A binder for this site on a VOC family protein from Hydrogenophaga had to satisfy several kinds of chemistry at once. The surface was mostly strand, and its aromatic and aliphatic side chains lay among acids and arginines. Covering the greasy patches meant approaching those charges too, and a charge that loses its water without gaining a partner is costly.

Target sequence: MAITKLRLAYHVHDDVAALSAFYEKALGFEYLFQDADRWLEMKVGDARFALASRAEAAEACRGPVLVFDSDDLEADADAIRRHGGEVTGQRDMGAHGRTLTARDPSGTVFQLFARPKGRHPT

Starting minibinder, 69 residues: MPRYRAYLEVYRRRPDEERPELITEREVDLGNNPDLVEDAVASVAFRASFQEPGGTISVRYHVEEVPPA

The binder met the target mainly through its second strand and first helix. On the strand, R26 formed salt bridges with target D35 and E56, V28 lay against target F33 and D35, and D29 made backbone hydrogen bonds. On the helix, R47 reached the same acids as R26, while F46 rested on target V67, M93, T99 and Q111.

All structures and effects described here came from computation, and none was measured in an experiment. Each trial made one or more swaps in the reference, meaning the best design up to that point, and was compared with it.

Trial 1 combined R26H/R47N/F50N, and predicted binding was greatly reduced. The variant could not be placed on the target with confidence. In the reference, binder R26 and R47 paired with target D35 and E56, and F50 lay against target Q111. Shorter, largely neutral replacements would be expected to give up the charge pairing, although the swaps could not be judged separately.

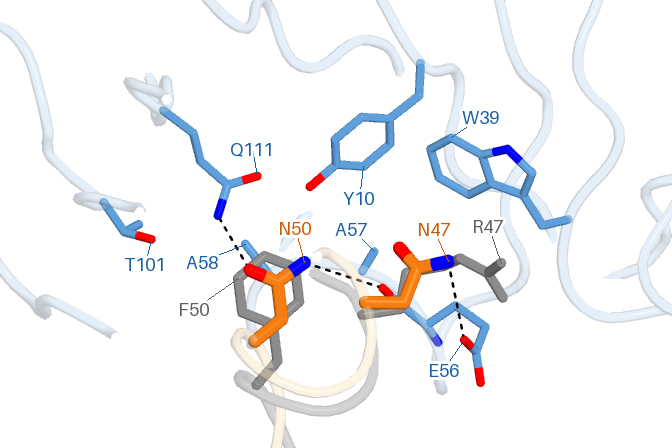
F50N and R47N near target W39, E56 and Q111, with old side chains in gray, new ones in orange and target residues in blue. The close-ups each come from a single predicted structure, whose polar contacts are dashed; the discussion ignores those that don't recur across predictions.

In trial 2, R26Y/G31H/F50Y ranked far worse and gave no dependable pose. Tyrosine could not supply the positive charge that binder R26 had offered the target's acids. Histidine added bulk where a strand glycine had only grazed target Y31, and the ring beside target Q111 gained a hydroxyl. Any of these might have contributed.

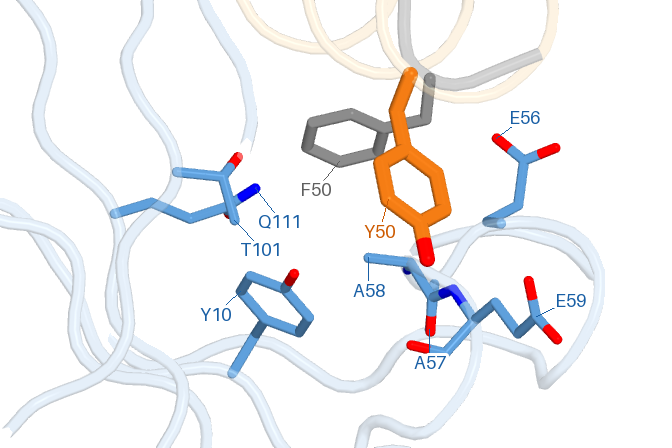
F50Y, laid onto the earlier design's pose, near target E56, A57, A58 and Q111.

Trial 3 made the helix swaps A45S/F50H, and predicted binding was improved. Phenylalanine had simply leaned on target Q111, whereas histidine hydrogen-bonded to it and to the backbone of target E56 and A58, while packing against A57 and A58. Binder S45 kept the alanine's contact with target H96 and added M93. A compact ring with polar nitrogens plausibly suited this spot lined with backbone groups, though neither swap was tested alone. Both entered the reference.

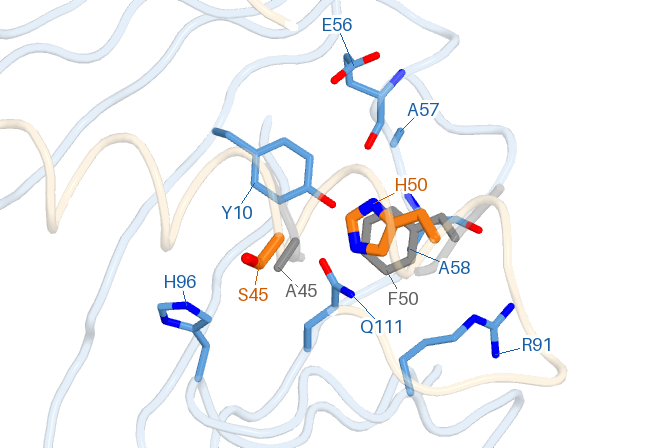
F50H and A45S with target E56, A57, A58, H96 and Q111.

The V28S/D39S variant of trial 4 ranked worse. Binder V28 had fitted against target F33 and D35, which serine only brushed. On the helix, S39 still touched target F33 but replaced the salt bridge to target R48 with a hydrogen bond. Lost nonpolar contact and a lost charge pair probably outweighed the small packing gains elsewhere.

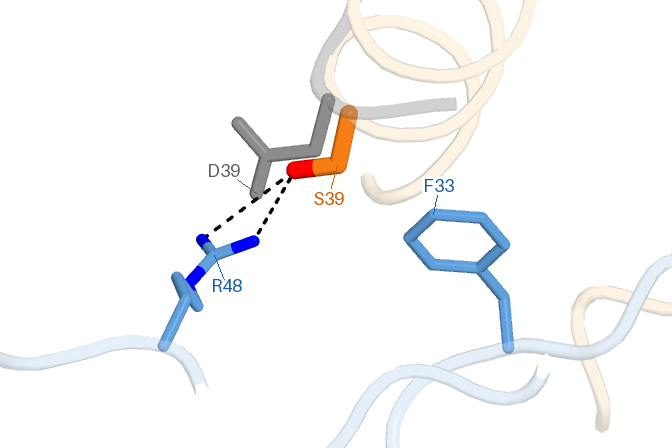
D39S with target F33 and R48.

Trial 5 introduced D29Y/A40R/H50I and ranked far worse, with no reliable model of the complex. Isoleucine could not reproduce the side-chain hydrogen bonds of binder H50. Arginine put a long, charged group where a small alanine had met target F33, and tyrosine altered the strand position bonded to target Y31 and Q34. Their separate costs remained unknown.

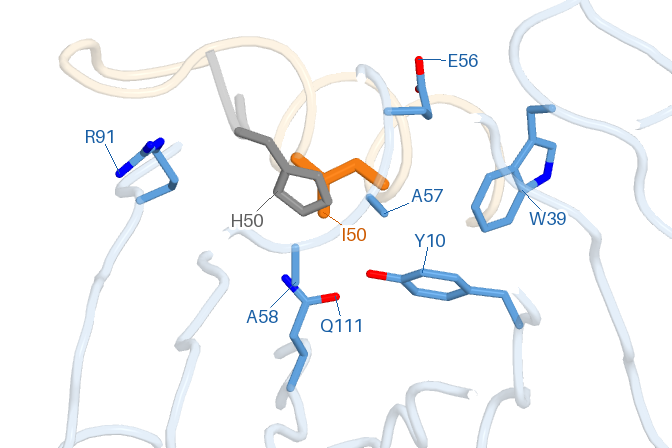
H50I near target E56, A57, A58 and Q111.

With R26Q/A40L/S49I in trial 6, predicted binding was sharply reduced, and the pose was again uncertain. Glutamine removed a charge facing target D35 and E56. The other swaps enlarged small helix residues, A40 against target F33 and S49 against target R91, so crowding may have compounded the loss of charge.

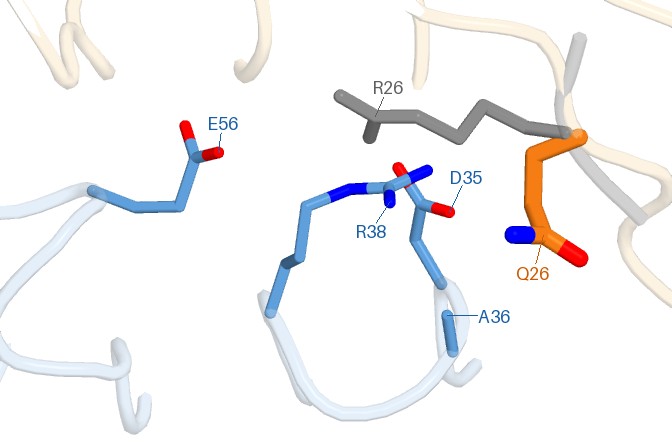
R26Q near target D35, R38 and E56.

Trial 7 tested D39E/H50W, which ranked far worse. The longer acid kept the salt bridge to target R48, but left F33 and came close to the like charge of target E41. Tryptophan abandoned the histidine's hydrogen bonds and lay against target R91 and T101 instead, while binder F46 lost contact with target Y10. Both swaps preserved a chemical class, yet the extra size apparently misplaced the useful groups.

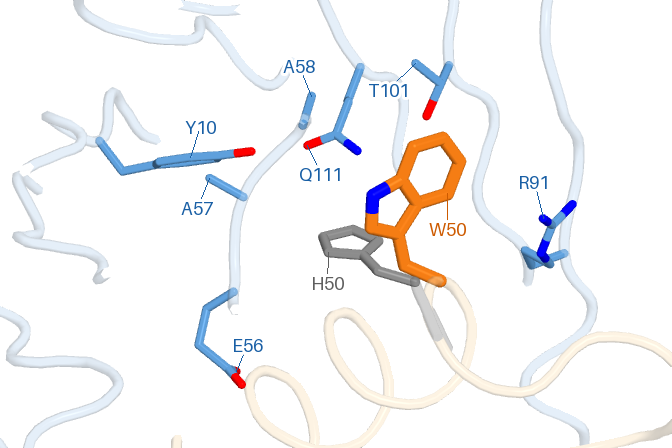
H50W with target E56, A58, R91, T101 and Q111.

Trial 8 made the single swap V28Y, and predicted binding was greatly reduced. No trustworthy pose emerged. Valine, a branched residue well suited to strands, had sat against target F33 and D35, where a tyrosine ring may have lacked room. Together with the poor contact of serine in trial 4, this suggested a place for a modest nonpolar side chain.

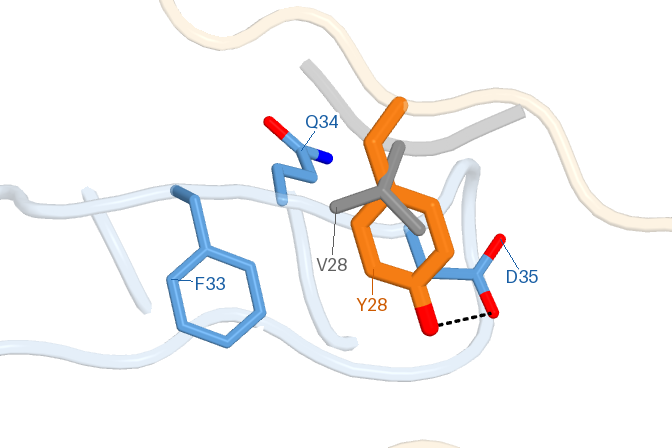
V28Y near target F33, Q34 and D35.

R47E, in trial 9, ranked far worse and left the binding mode unresolved. The binder's arginine had packed along target W39 and formed salt bridges with D35 and E56. Reversing its charge presumably turned attraction into repulsion, and here no accompanying swap could share the blame.

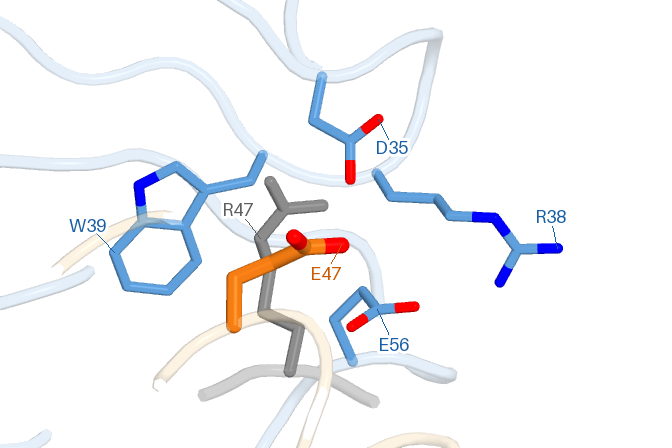
R47E near target D35, R38, W39 and E56.

Trial 10 joined F46H/R47E/H50E, and predicted binding was again greatly reduced, without a credible pose. Histidine made the ring against target Y10, M93, T99 and Q111 more polar, and glutamate displaced the hydrogen-bonding ring of binder H50. Because R47E had been so damaging alone, the result said little about either.

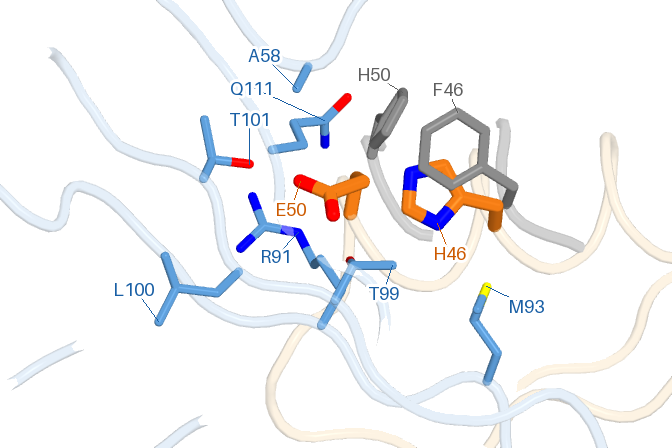
F46H and H50E, laid onto the earlier design's pose, near target A58, M93, T99 and Q111.

In trial 11, N32T/R47M/H50N ranked far worse and could not be positioned reliably. Binder N32 was a loop residue without steady target contact, so the helix swaps were the likelier causes. Methionine retained some of arginine's length but no charge for target D35 and E56. Asparagine could form hydrogen bonds, but perhaps lacked the reach and shape that histidine brought to target A58 and Q111.

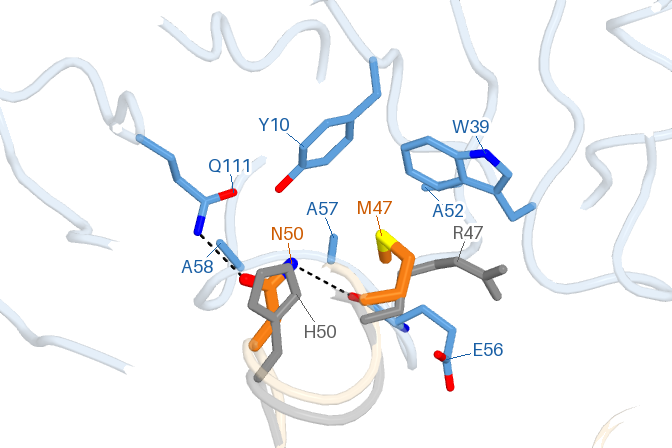
H50N and R47M near target W39, E56, A58 and Q111.

Trial 12 tried S45D, and predicted binding was much reduced. The model offered no convincing placement. Binder S45 had nestled against target M93 and H96, as alanine had against H96 before it. A somewhat larger, charged group may have been hard to accommodate and keep hydrated there.

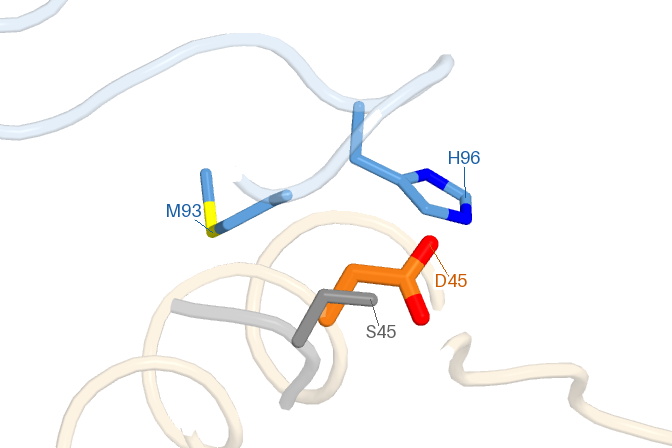
S45D near target M93 and H96.

The L30M swap of trial 13 ranked better. Leucine, on the binder's second strand, had made only glancing contact with target L32 and F33. Methionine did much the same and also brushed target Y31. Its flexibility may have eased the fit, but the contacts did not really explain the gain. M30 was carried forward in the new reference.

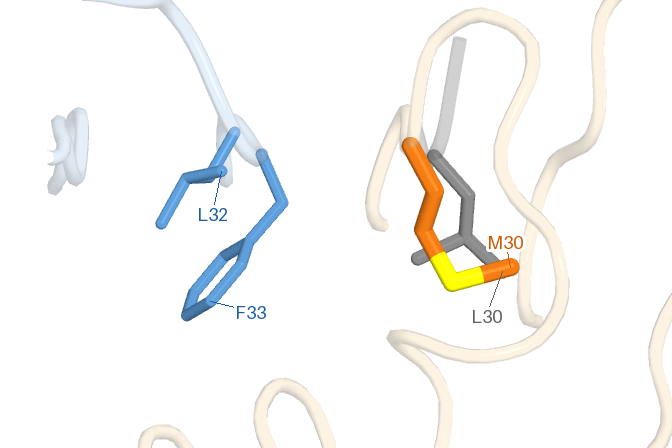
L30M with target L32 and F33.

For S49Y in trial 14, predicted binding was greatly reduced. Serine had packed against target R91 and M93 and made a backbone hydrogen bond with R91, whereas tyrosine only skimmed R91. Next door, binder H50 lost its bonds to the backbone of target E56 and A58 and its contact with A57. The large ring seemed to have disturbed the seating of this end of the helix.

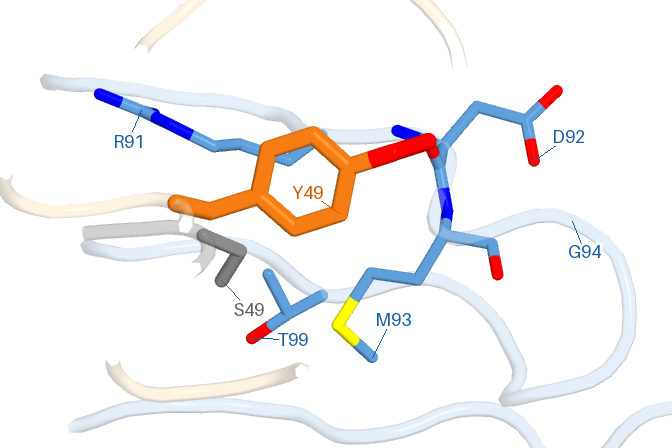
S49Y with target R91, D92 and M93.

Trial 15 brought together L8M/A42E/E52Q and ranked better. Binder A42 had scarcely reached target H96, but glutamate formed salt bridges with target R7 and R115 and packed against H96 and F113. Nearby, binder S45 gained a hydrogen bond to target H96 and F46 added contacts with V67 and F113, although D39 left F33. M8, on the first strand, had no steady target contact, and loop residue Q52 merely grazed target R91. The new charge pairing was the likeliest explanation, but A42E was not isolated. All three swaps joined the reference.

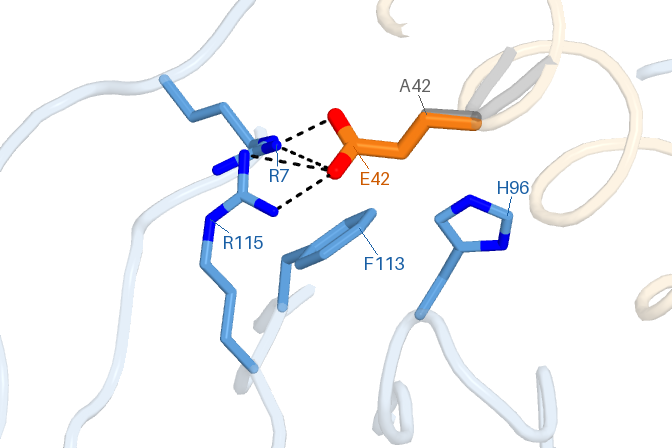
A42E with target R7, H96, F113 and R115.

Trial 16 applied S45H/Q51I/I57W, which ranked far worse. Histidine still touched target H96 but lost the serine's hydrogen bond. Isoleucine gave up the bond from binder Q51 to the backbone of target A55. On the third strand, tryptophan no longer made the backbone pairing that I57 had with target D92 and G94. Each swap traded hydrogen bonding for bulk or a greasier surface, apparently with little in return.

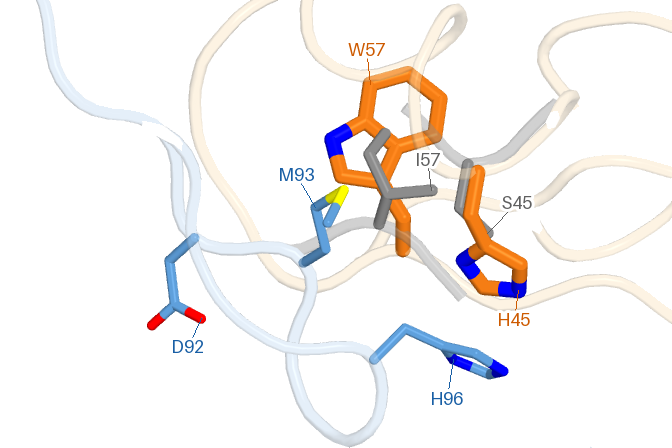
I57W and S45H with target D92, M93 and H96.

With D29T in trial 17, predicted binding was reduced. Threonine preserved the backbone hydrogen bonds to target Y31 and Q34, and binder M30 even settled against target F33. The contacts therefore did not account for the decline, which showed that the side chain could matter even where the backbone did the bonding.

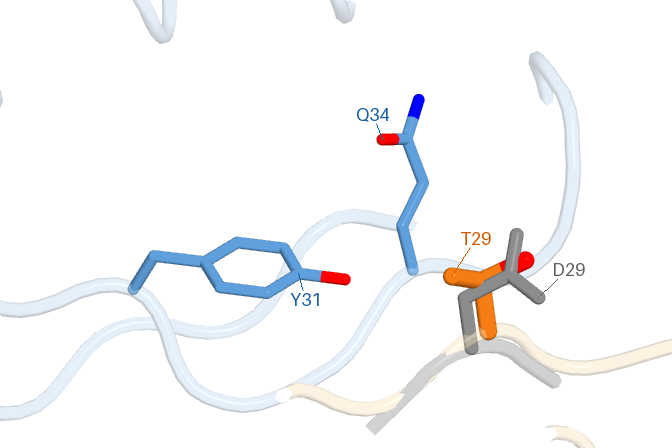
D29T with target Y31 and Q34.

R47G ranked far worse in trial 18. Glycine retained only a faint contact with target E56, losing the salt bridges and the packing along W39. Binder S45 and F46 lost contacts too, and gains around target L32 and F33 did not compensate. Unlike glutamate, glycine introduced no repulsion, which suggested that the arginine itself was valuable, though glycine may also have loosened the helix.

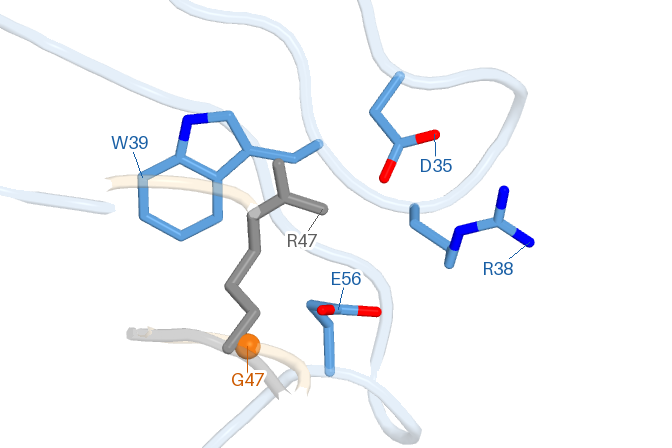
R47G with target D35, R38, W39 and E56.

In trial 19, E42M/R47Y/H50Y left predicted binding greatly reduced. Binder M42 touched target R7 and F113 but could not form salt bridges. Y47 kept the packing against target D35, W39 and E56 and hydrogen-bonded to D35, yet likewise offered no charge. Y50 rested on target A58 without the histidine's hydrogen bonds. Taken together, the swaps suggested that filling these places could not substitute for matching their polar groups.

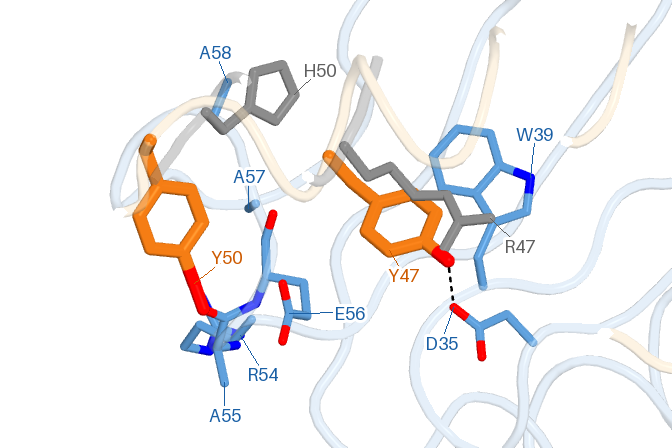
R47Y and H50Y with target D35, W39, E56 and A58.

The best design overall was the reference established in trial 15. It carried L8M/L30M/A42E/A45S/F50H/E52Q, ranked far better than the starting binder and had a confidently predicted interface.

Final sequence: MPRYRAYMEVYRRRPDEERPELITEREVDMGNNPDLVEDAVESVSFRASHQQPGGTISVRYHVEEVPPA

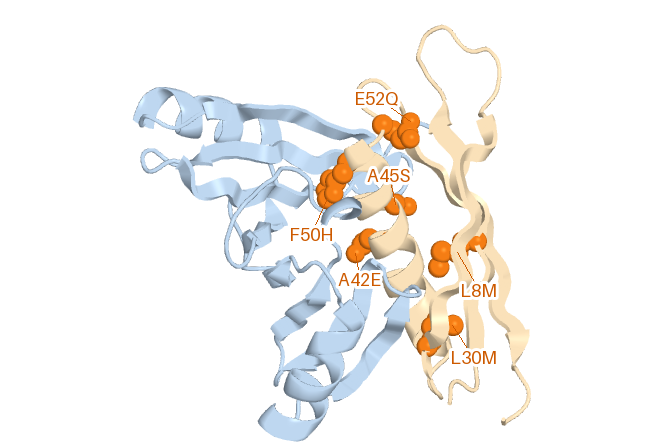
The final complex, with the target in pale blue, the binder in pale orange and the side chains that differ from the start as orange spheres.

The predictions favored a binder that answered the target's charges at the right distance. Arginine at binder position 47, facing target D35 and E56, had the firmest support, with R26 serving the same acids. Acidic side chains suited the target's arginines, with binder D39 facing R48 and E42 facing R7 and R115. Histidine was preferred at binder position 50, where it could bond to target Q111 and the nearby backbone. Apart from position 47, these preferences rested on combined swaps.

Around those polar contacts, the favored design placed F46 on the patch formed by target Y10, V67, M93 and F113, and compact V28 and A40 against target F33. It kept small serines at binder positions 45 and 49, Q51 bonded to the backbone of target A55, and backbone pairing through D29 and I57. Methionine at binder position 30 was favored for reasons that stayed unclear. The predictions argued against removing or reversing the charge at binder position 47, placing large rings at 28 or 49, putting an acid at 45, and exchanging hydrogen bonds for bulk.